Engineering an antibody Fv against a PemK/MazF family toxin

The target is a type II toxin-antitoxin system PemK/MazF family toxin, whose residues carry no prefix: MSGRGSLVTVAFQGDLGKPRPALIIQSDLLAEMQSVIVCPITSDIRDTAFRVTIEPNPANGLQSLSQVMVDKIATLSRSKIGKTIGQLDSERMRAVERTLLWVVGIA

The starting Fv has heavy (H:) and light (L:) chains, each numbered sequentially: VH: EVQLVQSGAEVKKPGSSVKVSCKASGYNFTTSLIHWVRQAPGQGLEWIGEILAEIGRAKYNQKFKDRATLTVDKSTSTAYMELSSLRSEDTAVYYCARSYLSDPYAKFDVWGQGTLVTVSS VL: DIQMTQSPSSVSASVGDRVTITCKASQSISDYLAWYQQKPGKSPKLLIYKANTLQSGVPSRFSDSGSGTDFTLTISSLQPEDFATYFCQQDLLVPFTFGGGTKVEIK

Structure prediction before any mutation:
Amino acid sequence: MSGRGSLVTVAFQGDLGKPRPALIIQSDLLAEMQSVIVCPITSDIRDTAFRVTIEPNPANGLQSLSQVMVDKIATLSRSKIGKTIGQLDSERMRAVERTLLWVVGIA
Amino acid sequence: EVQLVQSGAEVKKPGSSVKVSCKASGYNFTTSLIHWVRQAPGQGLEWIGEILAEIGRAKYNQKFKDRATLTVDKSTSTAYMELSSLRSEDTAVYYCARSYLSDPYAKFDVWGQGTLVTVSS
Amino acid sequence: DIQMTQSPSSVSASVGDRVTITCKASQSISDYLAWYQQKPGKSPKLLIYKANTLQSGVPSRFSDSGSGTDFTLTISSLQPEDFATYFCQQDLLVPFTFGGGTKVEIK
Repeated sequence: MSGRGSLVTVAFQGDLGKPRPALIIQSDLLAEMQSVIVCPITSDIRDTAFRVTIEPNPANGLQSLSQVMVDKIATLSRSKIGKTIGQLDSERMRAVERTLLWVVGIA
Repeated sequence: EVQLVQSGAEVKKPGSSVKVSCKASGYNFTTSLIHWVRQAPGQGLEWIGEILAEIGRAKYNQKFKDRATLTVDKSTSTAYMELSSLRSEDTAVYYCARSYLSDPYAKFDVWGQGTLVTVSS
Repeated sequence: DIQMTQSPSSVSASVGDRVTITCKASQSISDYLAWYQQKPGKSPKLLIYKANTLQSGVPSRFSDSGSGTDFTLTISSLQPEDFATYFCQQDLLVPFTFGGGTKVEIK
């Protein structure tokens, strides 16, 4: 089962949509839950404080310059999660975590 | 060239307020954090707070929360720090410095030149 | 708040000497440590972040060792331009806090 920090495909549009990459940010302590908390990933690069830019590499499985959209955090059914494509490094995970604290109003 | 340029020195009386400006150039101000740090004469550095320019939302050191107000003007790429109810112990050089929210380390890589605020009777 | 205790408060040394400055955090800060150099009348200048990563343009005679709570800045061969005050800073949790400073005086 893919855990926190995994990049996965998400099939959240019906037959007409393409799978999109997403970052699992849910605690591994919640692995048995029927839902998963993710941040979507896009290759449509925008200059905003609420995104974390990721360079593609073999470990993360991304094919192009991408951004984690931290302000678009969402909960999905596990049935929407497709393949695991890679893992995000710890420094990028820390950037996502710092951004999330601002987005949810804790920091 | 990336720069933060601050307003000039101020002399203030106790009980008044001061507003220090910090104008950014050479980079995208909107996606950055601007921090305010002060240094009393012969003393160390004290973090006052930070503001995220994109949304104008600030976090404060609790010590300053009731007296400090951080704001930004995105159209001029300028951050402001206002400190009210000034006391003699507020005499210090006030610095602005930048960082980025999405940087895993809150390193201050660019600093303004500093603004001396002197509070005396 | 995380307290940063820096020692010594001052040191006198000759050009070419090795100088060490220590910084201790009141709780673990992992590698969330930066070092700044400040010359009289000037703003601080970032030297080191992530405990051991040199900022661009900083000479290789500057280095740091340590993690967790105990950190040491080393100047391997002191130069005339290194006369300054040095500050450590934790960047893990707000409020960000600084050590009290170490003044390096060249004989």

All structures and outcomes here are computed predictions, not laboratory measurements.

The first mutant combines H:E50->Y, H:E54->F and H:P104->R, and its predicted binding is much weaker. Originally, H:E50 rests against W102, H:E54 hydrogen-bonds to T48 and the A49 backbone, and H:P104 lies against E91. The three larger side chains may not fit, but the mutant cannot be placed reliably on the target, so the cause is uncertain.

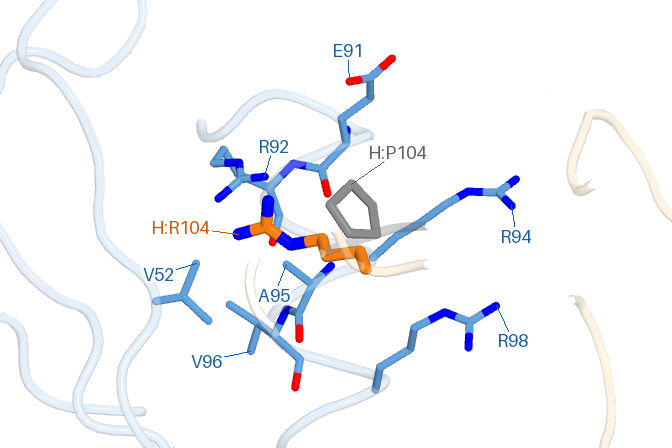
H:P104->R overlaid on the earlier pose, with the old side chain gray, the new one orange and target residues, including E91, R94 and R98, blue. Each close-up shows one of several predicted models, with close polar atoms joined by dashes; the discussion ignores those that don't recur across predictions.

Together, H:N28->H, H:P104->E and H:Y105->K are predicted to weaken binding. H:E104 forms a salt bridge with R92 but sits near the like charge of E91, which may offset the gain. H:H28 loses the hydrogen bond to D47, H:K105 finds no stable partner, and L:Y32 lets go of R94.

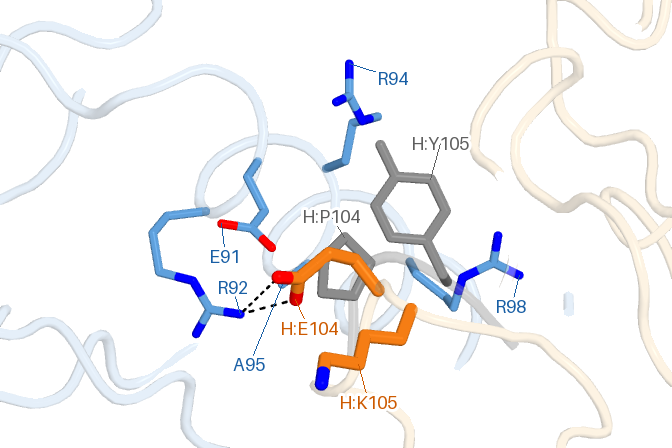
H:P104->E and H:Y105->K near E91, R92 and R94.

The single mutation H:S102->N is predicted to strengthen binding. Serine at this CDR-H3 position only grazes the target, whereas asparagine hydrogen-bonds to the backbone of T48, A49 and R51 and packs against A49. Its longer amide side chain probably reaches groups that the hydroxyl cannot. This mutant becomes the working design.

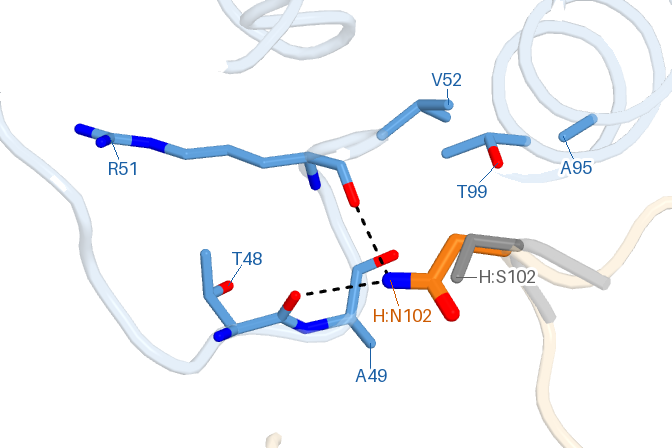
H:S102->N beside T48, A49 and R51.

With H:L52->Y, H:E54->Q and H:D103->I, predicted binding is greatly reduced. In the working design, H:L52 sits against A49, F50 and W102, H:E54 bonds to the T48 loop, and H:D103 lightly touches A95 and R98. Tyrosine might crowd the hydrophobic patch, but there is no dependable structure of the mutant complex to confirm this.

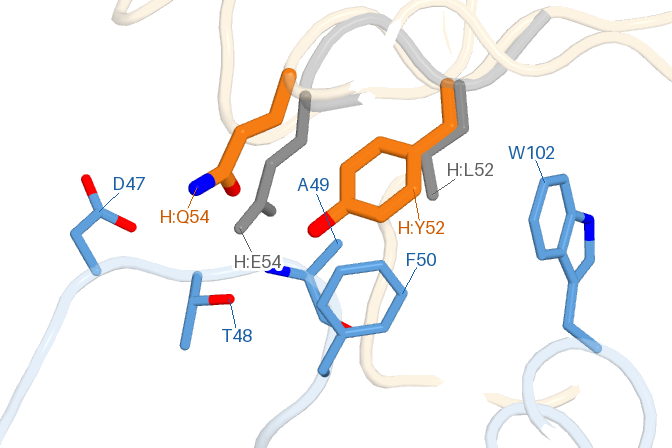
H:L52->Y and H:E54->Q overlaid on the earlier pose, near T48, F50 and W102.

H:N28->T leaves predicted binding essentially unchanged. The asparagine's hydrogen bond to D47 gives way to a glancing contact, suggesting that this bond contributes little. The working design keeps asparagine.

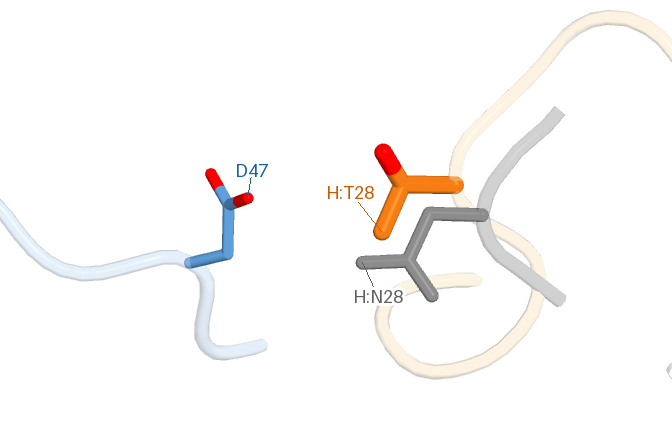
H:N28->T beside D47.

The combination of H:I55->W, H:K59->L and H:A106->D is predicted to weaken binding sharply. H:W55 keeps the contact with F50 but not W102, while H:L59 keeps W102 but loses both packing and a backbone hydrogen bond at A107. H:D106 gains a salt bridge with R98, which apparently cannot make up for the other changes.

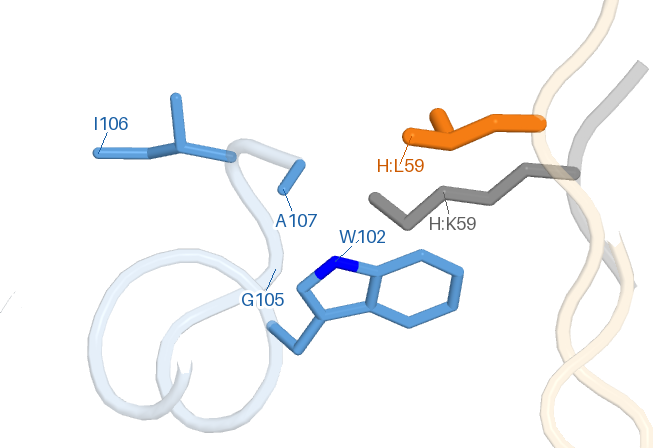
H:K59->L near W102 and A107.

For H:T31->P, H:L33->F and L:P95->V, predicted binding is stronger. H:P31 lies against D47 and T48 as threonine did, and H:F33 packs against W102, which leucine hardly reached. Neither residue at L:95 makes a lasting target contact. Added packing or altered loop shape could be responsible, and all three mutations enter the working design.

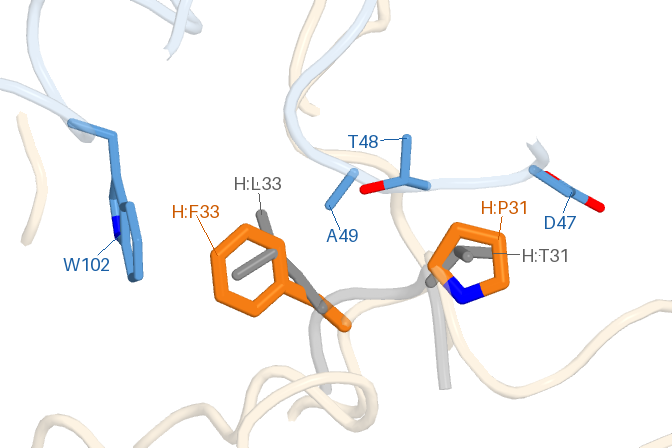
H:T31->P and H:L33->F near D47, T48 and W102.

The next mutant carries H:P31->T, L:D31->N and L:V95->P, and predicted binding is reduced. L:N31 trades a salt bridge with R94 for a neutral hydrogen bond. The two reversions leave their own contacts as they were, although H:N28 loses its packing against D47. The cost could come from the lost charge, the reversions or both.

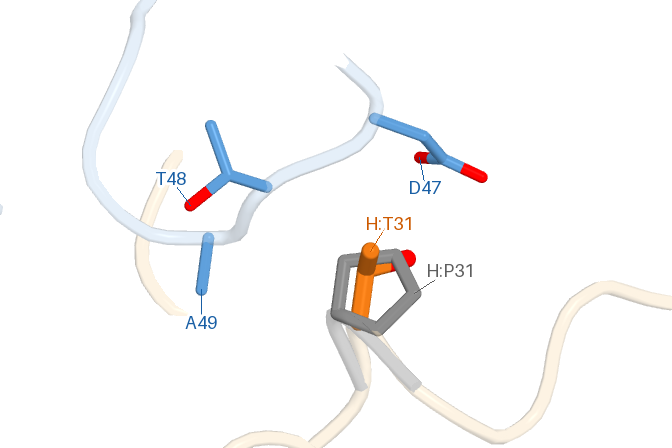
H:P31->T beside D47, T48 and A49.

Introducing H:E54->M, H:I55->V and H:D103->N makes predicted binding much weaker. H:V55 still meets F50 and W102, and H:N103 retains a hydrogen bond from its backbone to R98. Methionine covers the T48 loop but lacks glutamate's hydrogen bonds to T48 and A49, a plausible cause that this triple mutant does not isolate.

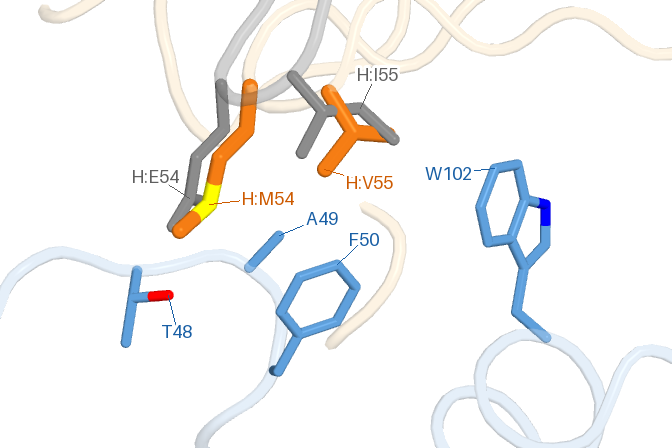
H:E54->M and H:I55->V near T48, A49, F50 and W102.

On its own, H:L101->H is predicted to weaken binding greatly. The leucine nestles among A49, F50, T99 and W102, while the mutant has no trustworthy bound arrangement. A flat, polar imidazole is probably a poor match for this largely nonpolar pocket.

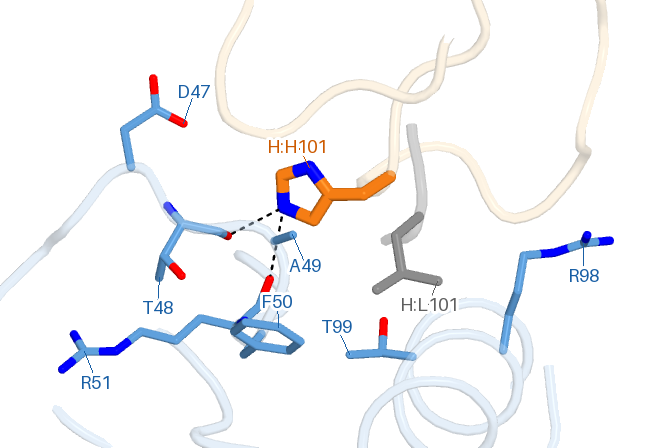
H:L101->H among A49, F50, R98 and T99.

With H:K59->I, H:P104->Y and L:D31->Q, predicted binding is far weaker. H:I59 touches W102 and A107 but cannot hydrogen-bond to the A107 backbone, and L:Q31 loses the salt bridge to R94. H:Y104 gains a hydrogen bond to R92 while giving up proline's packing against R94 and A95, perhaps because its large ring fits the helix less closely.

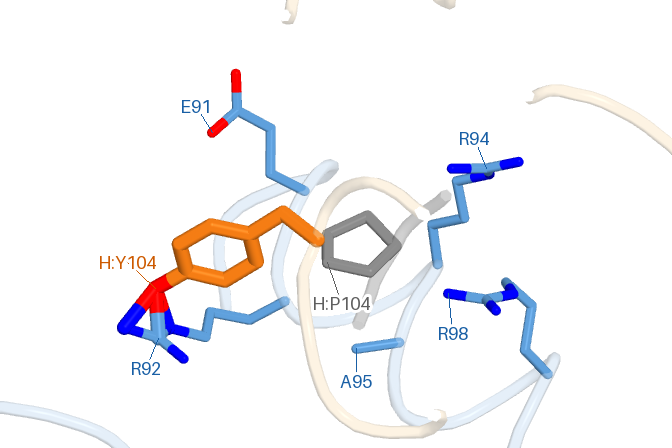
H:P104->Y beside E91, R92, R94 and A95.

The mutation H:L101->K sharply reduces predicted binding, and no reliable pose emerges. Lysine is long and flexible, but occupying leucine's place by F50 and W102 would mean burying a charge. Taken with the histidine result, this suggests that the pocket needs a nonpolar side chain.

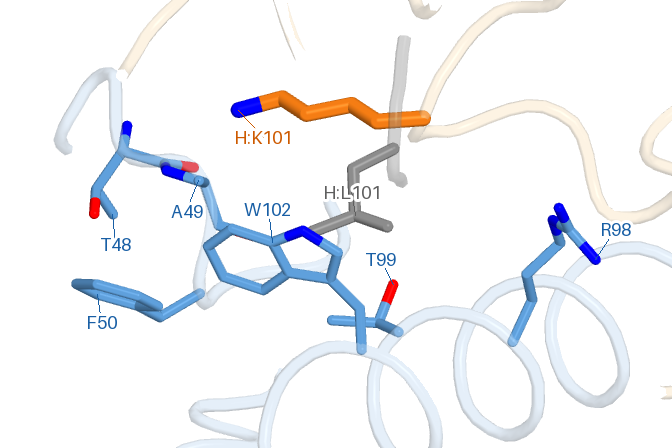
H:L101->K among A49, F50, T99 and W102.

Combining H:N28->S, H:P31->I and H:N102->S is predicted to weaken binding substantially. H:S28 still bonds to D47, and H:I31 still lies against D47 and T48. H:S102, however, gives up the hydrogen bonds to the target backbone. Since asparagine helped when introduced alone, its removal probably explains at least part of the loss.

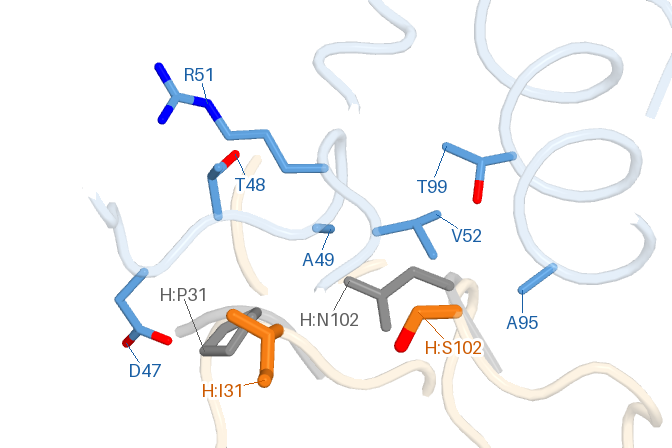
H:N102->S and H:P31->I near D47, T48, A49 and R51.

For H:F33->L, H:R57->G and L:V94->L, predicted binding is improved. L:L94 packs against W102 and A107, where the shorter valine only brushed A107. H:L33 largely withdraws from W102, while H:E50 gains a hydrogen bond to it. H:G57 skims W102, replacing an arginine that had no stable partner. A better overall fit around the tryptophan may explain the gain, and the working design takes all three mutations.

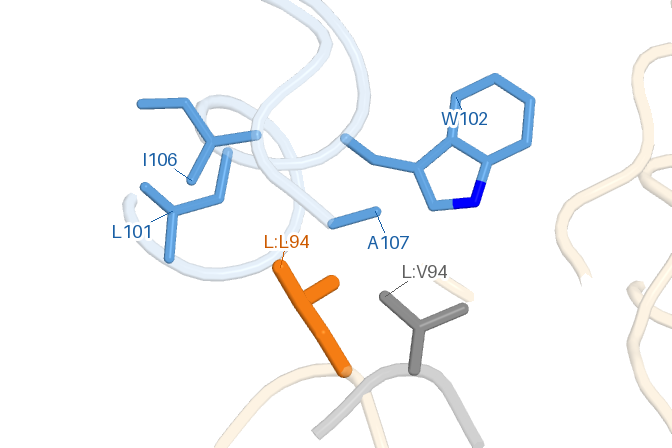
L:V94->L near W102, I106 and A107.

The set H:G57->L, H:Y100->N and L:D91->Y gives much weaker predicted binding. H:L57 adds packing against W102, but H:N100 loses the hydrogen bond that the tyrosine's backbone made to R98. L:Y91 loses both the salt bridge and the backbone hydrogen bond with R94. Releasing these two arginines probably outweighs the added nonpolar contact.

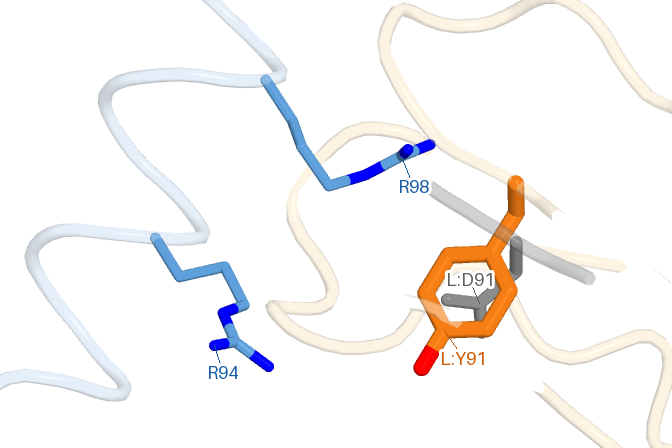
L:D91->Y beside R94 and R98.

Together, H:E50->I, H:E54->F and L:K50->T are predicted to weaken binding greatly. H:I50 touches W102 without hydrogen-bonding to it, H:F54 keeps only the contact with F50, and L:T50 loses the salt bridge to E91. Nearby, H:L52 and H:I55 also lose packing. Greater hydrophobicity seems a poor substitute for these polar interactions.

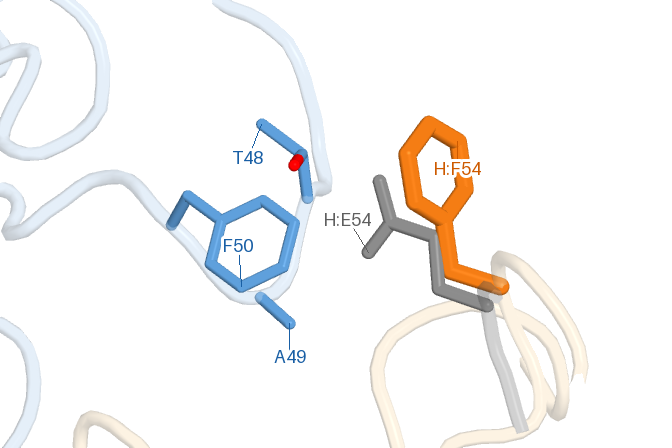
H:E54->F beside T48, A49 and F50.

The best design is the working design from the fourteenth mutant, with far stronger predicted binding than the start. It carries H:T31->P, H:R57->G, H:S102->N, L:V94->L and L:P95->V, and its sequence is: VH: EVQLVQSGAEVKKPGSSVKVSCKASGYNFTPSLIHWVRQAPGQGLEWIGEILAEIGGAKYNQKFKDRATLTVDKSTSTAYMELSSLRSEDTAVYYCARSYLNDPYAKFDVWGQGTLVTVSS VL: DIQMTQSPSSVSASVGDRVTITCKASQSISDYLAWYQQKPGKSPKLLIYKANTLQSGVPSRFSDSGSGTDFTLTISSLQPEDFATYFCQQDLLLVFTFGGGTKVEIK

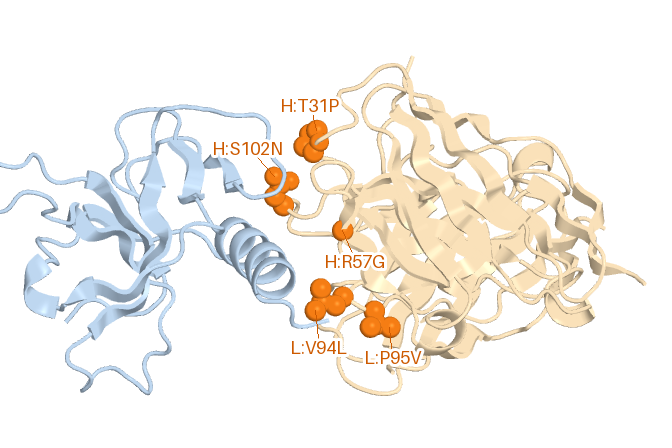
The final complex, with the target pale blue, the binder pale orange and side chains that differ from the start as orange spheres.

Against this target, the predictions favor aliphatic side chains on the patch formed by A49, F50, T99 and W102. H:L101 has the clearest support, with H:L52, H:I55 and L:L94 completing the cover around W102. Beside this patch, they favor hydrogen-bonding side chains that reach the stretch from T48 to R51: asparagine at H:102, which helps on its own, and glutamate at H:54, whose replacements all occur in mutants with much weaker predicted binding.

Along the target's helix, the favored arrangement pairs L:K50 with E91 and L:D91 with R94, keeps a compact proline at H:104, and offers the CDR-H3 backbone to R98. The predictions argue most directly against a polar or charged residue at H:101 and against shortening H:N102 to serine. Less directly, because the evidence comes from combined mutations, they discourage bulky or charged residues at H:104 and nonpolar replacements for H:E50, H:E54, H:K59 or L:D91.